Biochemist: The target is an HPr family phosphocarrier protein from Propionibacteriaceae.

Target sequence: MMSRTVVVADPQGVHAMLVHELCQTADEYSSSVWILTQGNRSSLARAVELLALGIRSGTPVKVVADGIDEAEALAAVCALLEFAP

Starting binder sequence: PSDDQRAVLGTVMDVLNLMVPTVAKGFNAEVRESVLYALELLRDRAEGQGLLDIARRIQELHDTVARAREDEGAELIALMRRLHAIARRAYNQ

Computed backbone of the complex, before any changes:
């Protein structure tokens, strides 16, 4: 299990298109990936829950990855969150 | 509505738009759990911004989803679309 805190860079926050990209990226790995922020959590396997968190730009989020490829999964997901398109 | 209220209403609309095809693919226990958690998050955010009628309606949908049978997905979708329309009207006021 590995985790990293990143600040959401996208000016629109974690909006529908970014949720799609995050969930697709996490699905490429065998590890489970989820986000913790403001006392709530959401698995990147559950796009509806992730979108419902309403994460705004500039929000710190903790990304957690757990599995055989957790380091790679964590790095890929964190890159999507901390680098604006 | 304030800028913060519009942001919550926008999130409500976007989540409901995603819930519809999710339920349409099959309303099972995993989908129920996911929808219930998302509705709880939306309800809490609506309450936090003083959108009390919206929060009450989200709670009503939540309770309906909790007790719905797995063959009642179409009924849930109809309720989700109705709430989306209500949220859209509130957003545009």
């Amino acid at each position: 299990m590995m985790s990293r805190t990143v600040v959401v860079a996208d000016p629109q926050g974690v909006h529908a298109m970014l949720v799609h990209e995050l969930c697709q990226t996490a699905d490429e790995y065998s590890s489970s990936v989820w986000i913790l922020t403001q006392g709530n959590r959401s698995s990147l396997a559950r796009a509806v829950e992730l979108l419902a968190l309403g994460i705004r730009s500039g929000t710190p989020v903790k990304v957690v990855a757990d599995g055989i490829d957790e380091a790679e999964a964590l790095a890929a997901v964190c890159a999507l969150l901390e680098f604006a398109p | 509505p304030s800028d913060d209220q519009r942001a919550v209403l926008g999130t409500v609309m976007d989540v409901l738009n995603l819930m519809v095809p999710t339920v349409a693919k099959g309303f099972n226990a995993e989908v129920r759990e996911s929808v219930l958690y998302a509705l709880e998050l939306l309800r809490d955010r609506a309450e936090g911004q003083g959108l009390l009628d919206i929060a009450r309606r989200i709670q009503e949908l939540h309770d309906t989803v909790a007790r719905a049978r797995e063959d009642e997905g179409a009924e849930l979708i109809a309720l989700m679309r109705r709430l989306h329309a209500i949220a859209r009207r509130a957003y545009n006021q």

Structural biologist: All the structures and binding outcomes here are computed, not measured.

Biochemist: Would E30L+E33L+Y37L, in the binder's second helix, be worth keeping?

Structural biologist: No, predicted binding declines sharply. The binder's Glu33 forms a salt bridge with target Arg46, and its Tyr37 hydrogen-bonds to the target's Arg41 backbone. Leucine can do neither, though Leu37 still rests against target Glu49. This polar patch probably needs polar partners. The starting design remains the parent.

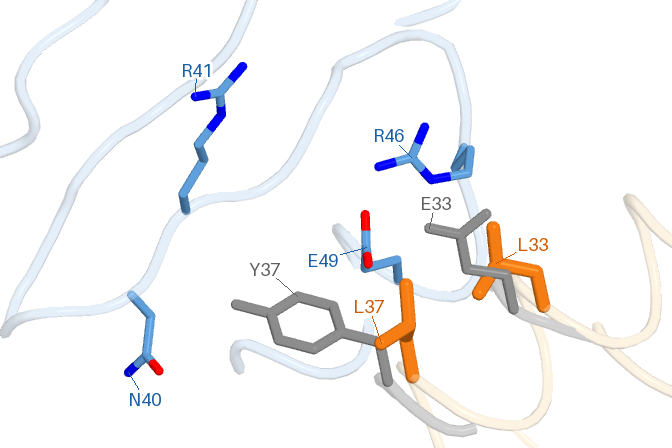
Y37L and E33L near target Arg41, Arg46 and Glu49, with old side chains gray, new ones orange and target residues blue. Each close-up shows one of several predicted models, with close polar atoms joined by dashes; the description keeps to bonds found in a majority of the models.

Biochemist: True or false: D14S+Y37L+L41N would cost the binder some binding.

Structural biologist: True, the predicted loss is large. Binder Leu41 lies against target Asn40, Ala52 and Leu53, whereas polar Asn41 keeps only Ala52. The hydrogen bond to the target's Arg41 backbone goes again, as does binder Ser34's bond to target Glu49.

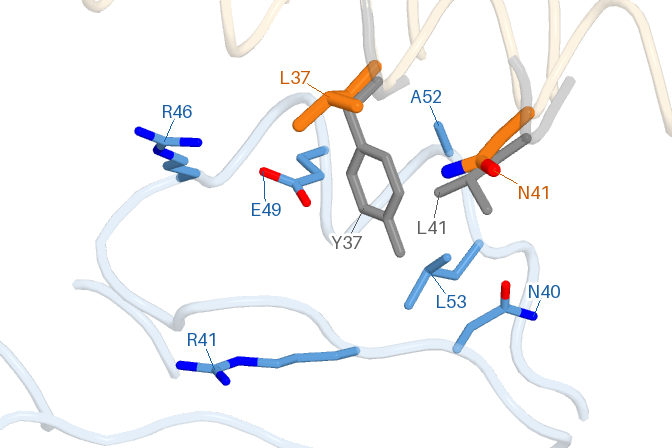
L41N and Y37L near target Asn40, Glu49, Ala52 and Leu53.

Biochemist: In what direction, if any, would D14N+L18Y+E33Q move binding?

Structural biologist: Steeply downward, by prediction. Leu18, in the binder's first helix, nestles against target Ala47, Val48 and Leu51, and tyrosine loses Val48. Neutral Gln33 also gives up the salt bridge to target Arg46, so either mutation could be responsible.

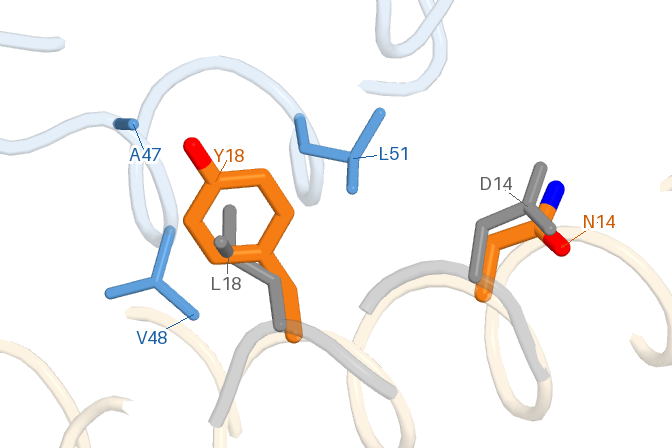
L18Y and D14N near target Ala47, Val48 and Leu51.

Biochemist: What is the expected affinity change for D4G+L18F+E30N?

Structural biologist: A large predicted decrease. The binder's Phe18 keeps leucine's partners and adds target Ala16, but Gly4 abandons Asp4's salt bridge to target Arg56, and binder Thr22 leaves target Val48. The extra packing apparently cannot compensate.

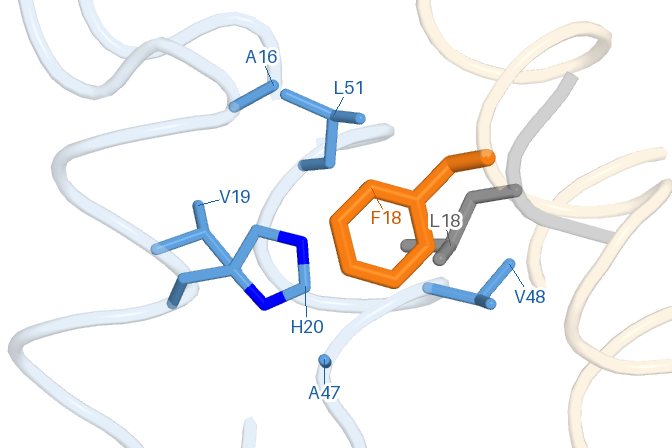
L18F near target Ala16, Ala47, Val48 and Leu51.

Biochemist: Is V15A+E30D+S34N worth adopting?

Structural biologist: No, modelled binding falls a long way. Binder Val15 covers target Leu51 and Ala52, while alanine only grazes the surface, and nearby binder Leu18 loses Leu51 too. That suggests a loosened hydrophobic center. Asn34 also trades serine's hydrogen bond to target Glu49 for contact with Arg46.

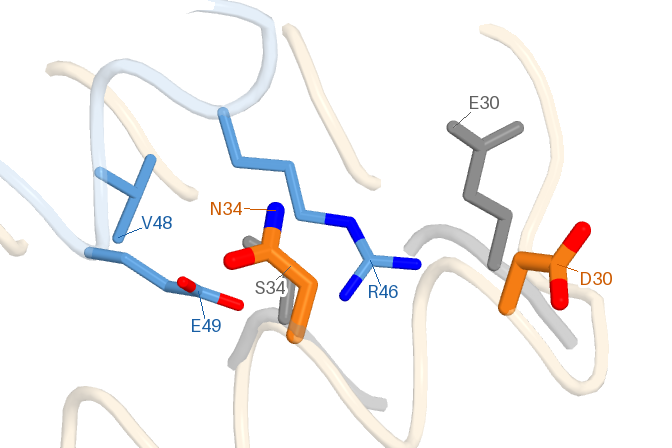
S34N and E30D near target Arg46, Val48 and Glu49.

Biochemist: True or false: T22A+Y37E+L42E would weaken binding.

Structural biologist: True, it is predicted to be far weaker, with no reliable placement of the binder. In the parent, Tyr37 touches target Glu49 and Leu42 touches target Ala52. Glutamates there might bring charge repulsion and bury a charge, respectively, but that is inference.

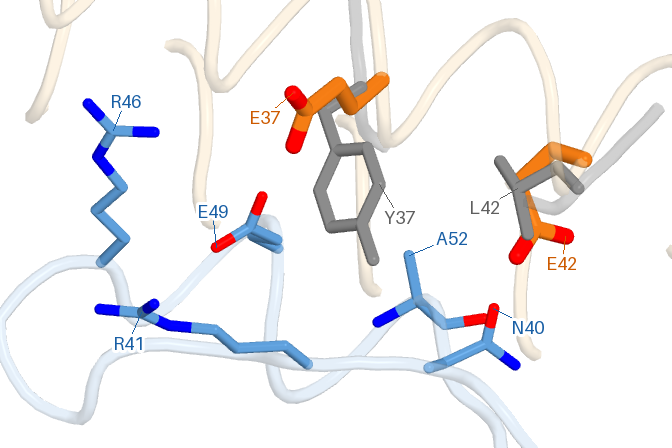
Y37E and L42E near target Arg41, Glu49 and Ala52.

Biochemist: Which way would E30Q+E33N+S34K take binding?

Structural biologist: Far downward in the prediction, and the binding mode is uncertain. The binder sheds two acidic groups near target Arg46, including its salt-bridge partner, and gains a lysine. That plausibly makes it a poor electrostatic match for the arginine.

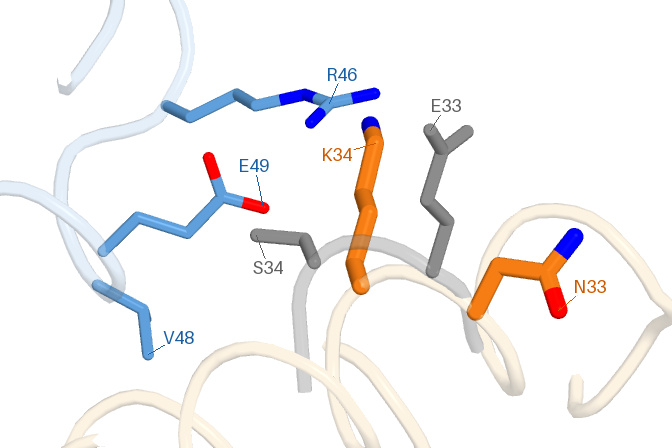
S34K and E33N near target Arg46, Val48 and Glu49.

Biochemist: What affinity change should we expect from D4E+V15I+L18Y?

Structural biologist: A large computed decrease, with no trustworthy complex to inspect. Binder positions 15 and 18 both meet target Leu51 in the parent, so enlarging them together may crowd that surface.

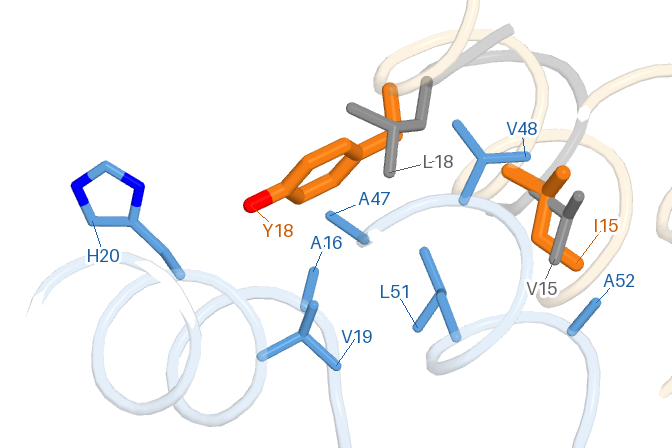
L18Y and V15I near target Val48, Leu51 and Ala52.

Biochemist: If V15Y+S34I+A38N were adopted, would it help?

Structural biologist: No, predicted binding is much poorer, and the binder finds no convincing position. In the parent, small Val15 and Ala38 sit against the target's Leu51 and Val48, respectively, where larger groups may not fit. Isoleucine also cannot supply Ser34's hydrogen bond to target Glu49.

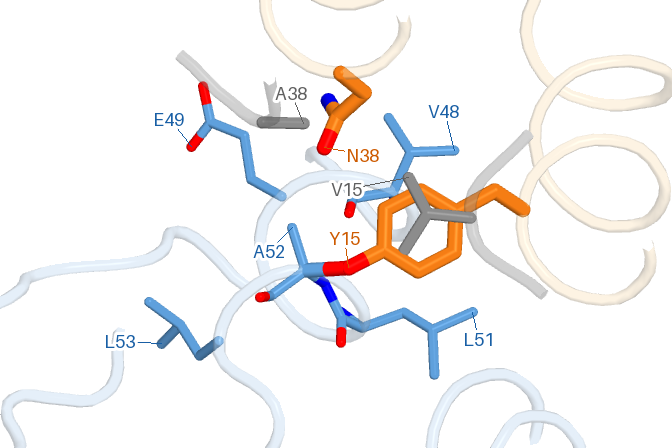
V15Y and A38N near target Val48, Leu51 and Ala52.

Biochemist: True or false: E30F+E33A+L41V would give up some binding.

Structural biologist: True, the prediction shows a clear loss. Binder Ala33 cannot pair with target Arg46, and the shorter Val41 keeps target Ala52 and Leu53 but misses Asn40. New contacts, including a hydrogen bond from binder Arg45 to the target's Ala52 backbone, seem insufficient to make up the difference.

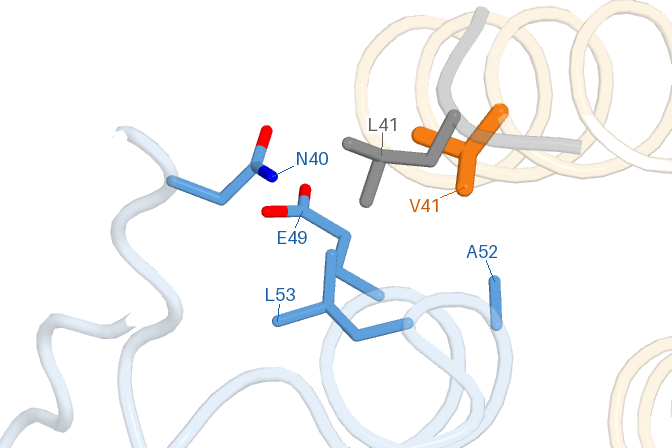
L41V near target Asn40, Ala52 and Leu53.

Biochemist: Where would L18M+Y37H+R45Q move binding?

Structural biologist: Upward, in the prediction. The binder's flexible Met18 keeps leucine's contacts and reaches target Ala16. His37 swaps the bond to the target's Arg41 backbone for one to Glu49. Gln45 removes a positive charge close to target Arg56 and hydrogen-bonds to the Ala52 backbone. Any of these could contribute, and the gain comes despite binder Thr22 leaving target Val48. This design becomes the parent.

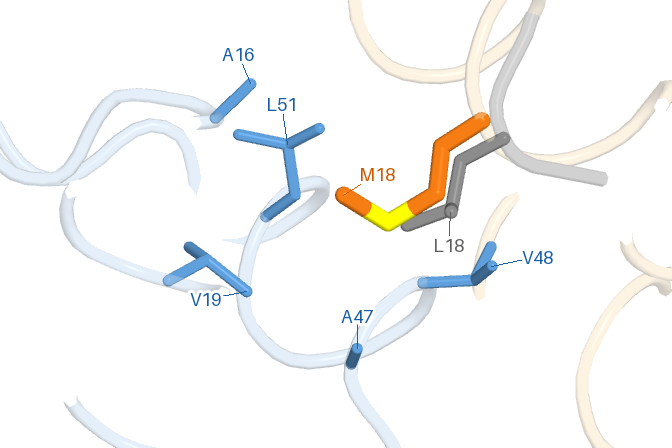
L18M near target Ala16, Ala47, Val48 and Leu51.

Biochemist: What is the expected affinity change for T11M+D14A+A38G on that parent?

Structural biologist: A large predicted drop. Binder Met11 gains packing against target Leu51 and Gly54, but Gly38 loses alanine's fit against Val48 and Glu49, and binder Leu42 slips off target Ala52. Glycine may also destabilize the second helix.

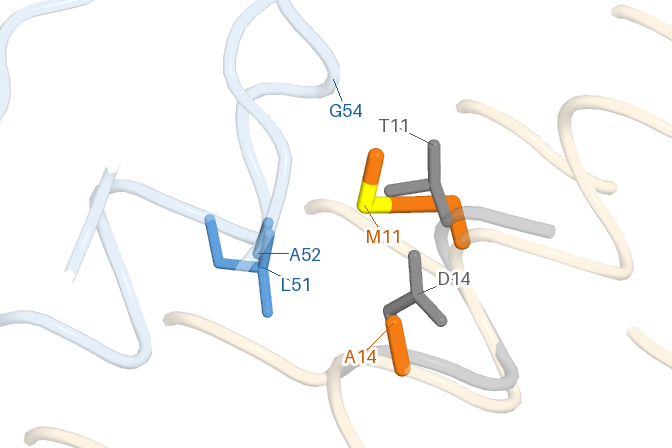
T11M and D14A near target Leu51, Ala52 and Gly54.

Biochemist: Would V8I+V15I+L41R be worth carrying forward?

Structural biologist: No, computed binding declines greatly, and no dependable arrangement emerges. Arginine puts a charge where binder Leu41 meets the nonpolar target residues Ala52 and Leu53, a likely mismatch. Isoleucine at binder position 15 again appears in a weaker design, though never alone.

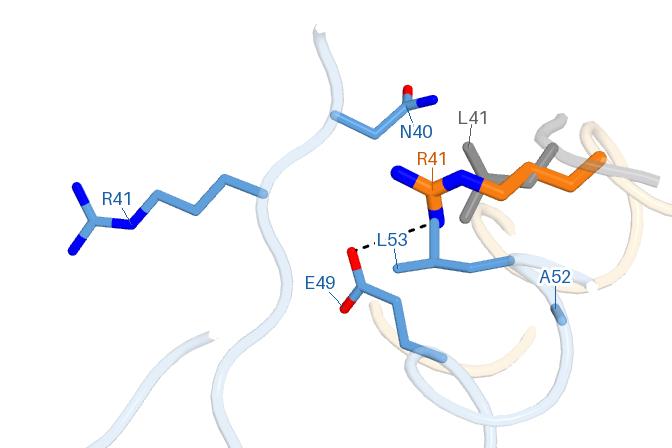
L41R near target Asn40, Ala52 and Leu53.

Biochemist: True or false: D4E+V15F+A38P would cost binding.

Structural biologist: True, a great deal by prediction. Binder Glu4 preserves the salt bridge to target Arg56, but Phe15 meets Val48 instead of Leu51 and Ala52. Pro38 keeps its contacts, yet binder Ser34 and His37 both lose their hydrogen bonds to target Glu49, perhaps because proline distorts their helix.

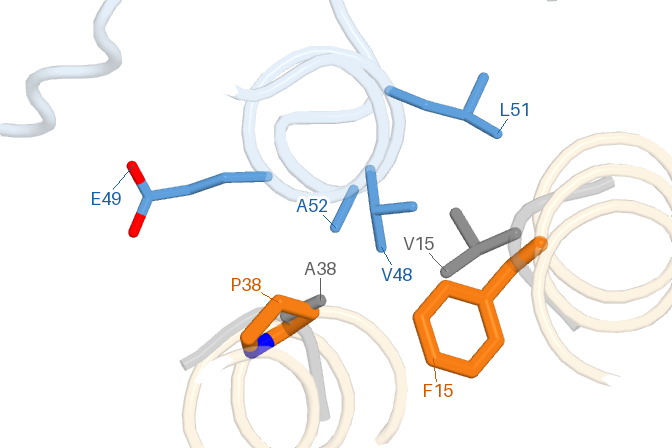
A38P and V15F near target Val48, Glu49, Leu51 and Ala52.

Biochemist: In what direction would V20I+E33D+S34N shift binding?

Structural biologist: Predicted binding goes up. The binder's shorter Asp33 retains the salt bridge to target Arg46 and now packs against it too. Asn34 also leans on Arg46 and hydrogen-bonds to the target's Glu49 backbone. Binder Thr22 regains target Val48, while Ile20 makes no lasting contact. S34N was also in an earlier, weaker design, so its value may depend on the accompanying mutations. This is the new parent.

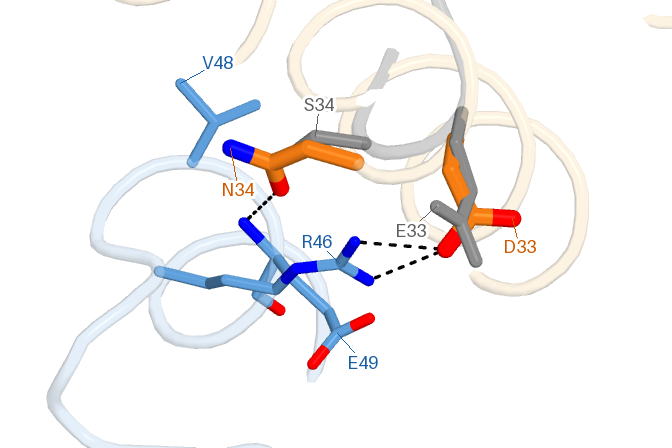
S34N and E33D near target Arg46, Val48 and Glu49.

Biochemist: What would A7G+M19G+E30V be expected to do to affinity?

Structural biologist: The prediction is a clear decrease. In this parent, binder Glu30 also forms a salt bridge with target Arg46, which valine cannot. Gly19 loses most of methionine's contact with target Val48, and the new glycines may weaken the first helix.

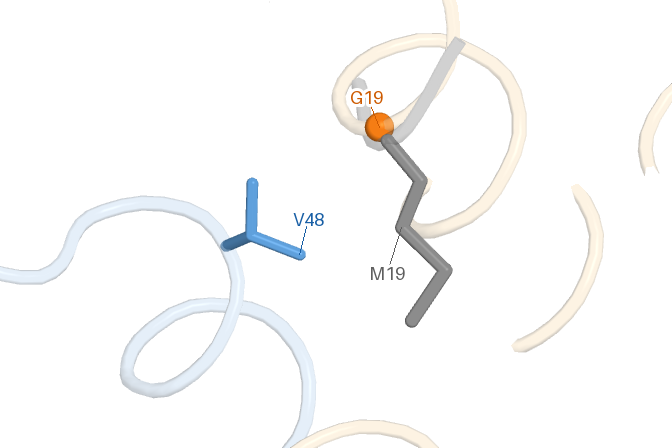
M19G near target Val48.

Biochemist: If A7Q+D14T+M18F were adopted, would binding benefit?

Structural biologist: No, it is predicted to fall sharply. Binder Gln7 and Thr14 gain contact with target Arg56 and Leu51, respectively. But Phe18 loses target His20 and Ala47, both of which Met18 touches in this parent, and binder Thr22 leaves target Val48. A rigid ring may follow this surface less well than methionine.

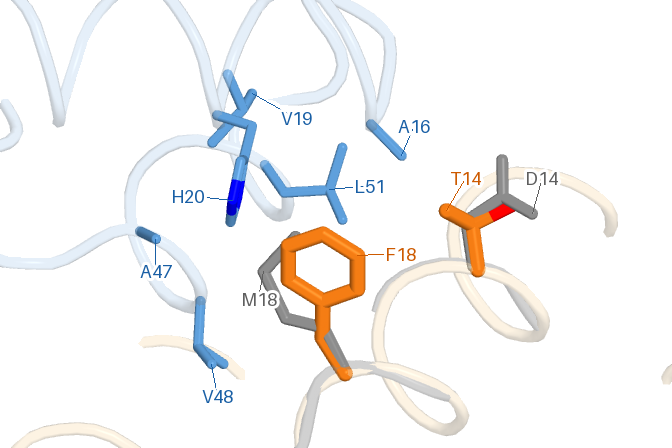
M18F and D14T near target Ala16, His20, Ala47 and Leu51.

Biochemist: Which design is best overall?

Structural biologist: The one carrying L18M+V20I+E33D+S34N+Y37H+R45Q. It is predicted to bind far better than the starting design, with a confidently modelled interface.

Final binder sequence: PSDDQRAVLGTVMDVLNMMIPTVAKGFNAEVRDNVLHALELLRDQAEGQGLLDIARRIQELHDTVARAREDEGAELIALMRRLHAIARRAYNQ

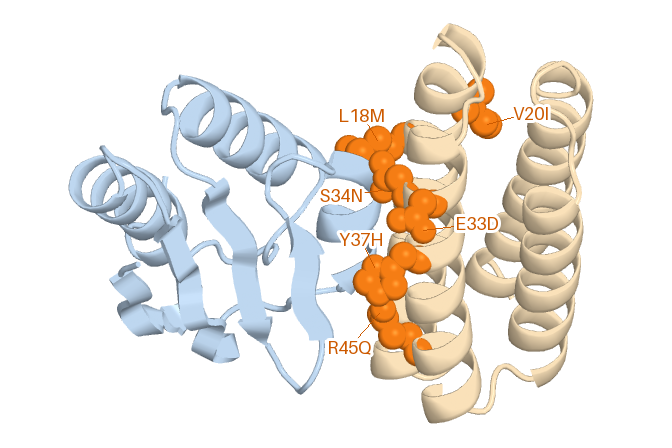
The final complex, with the target pale blue, the binder pale orange and side chains that differ from the start as orange spheres.

Biochemist: So what does this target want from a binder?

Structural biologist: The predictions favor a close-fitting hydrophobic center over target Val48, Leu51, Ala52 and Leu53. On the binder, that means compact Val15 and Ala38, flexible Met18 and Met19, and leucines at 41 and 42, with Thr22 alongside.

Around that center they favor matched polar groups: binder Glu30 and Asp33 for target Arg46, Asp4 for target Arg56, Asn34 and His37 for target Glu49, and neutral Gln45 for the target's Ala52 backbone.

They disfavor aromatic rings at binder positions 15 and 18, resizing Val15, losing the acid at 33, putting polar or charged residues at 41 and 42, and placing glycine or proline in the contacting helices. Since every design changes several residues together, these preferences are inferred from combinations.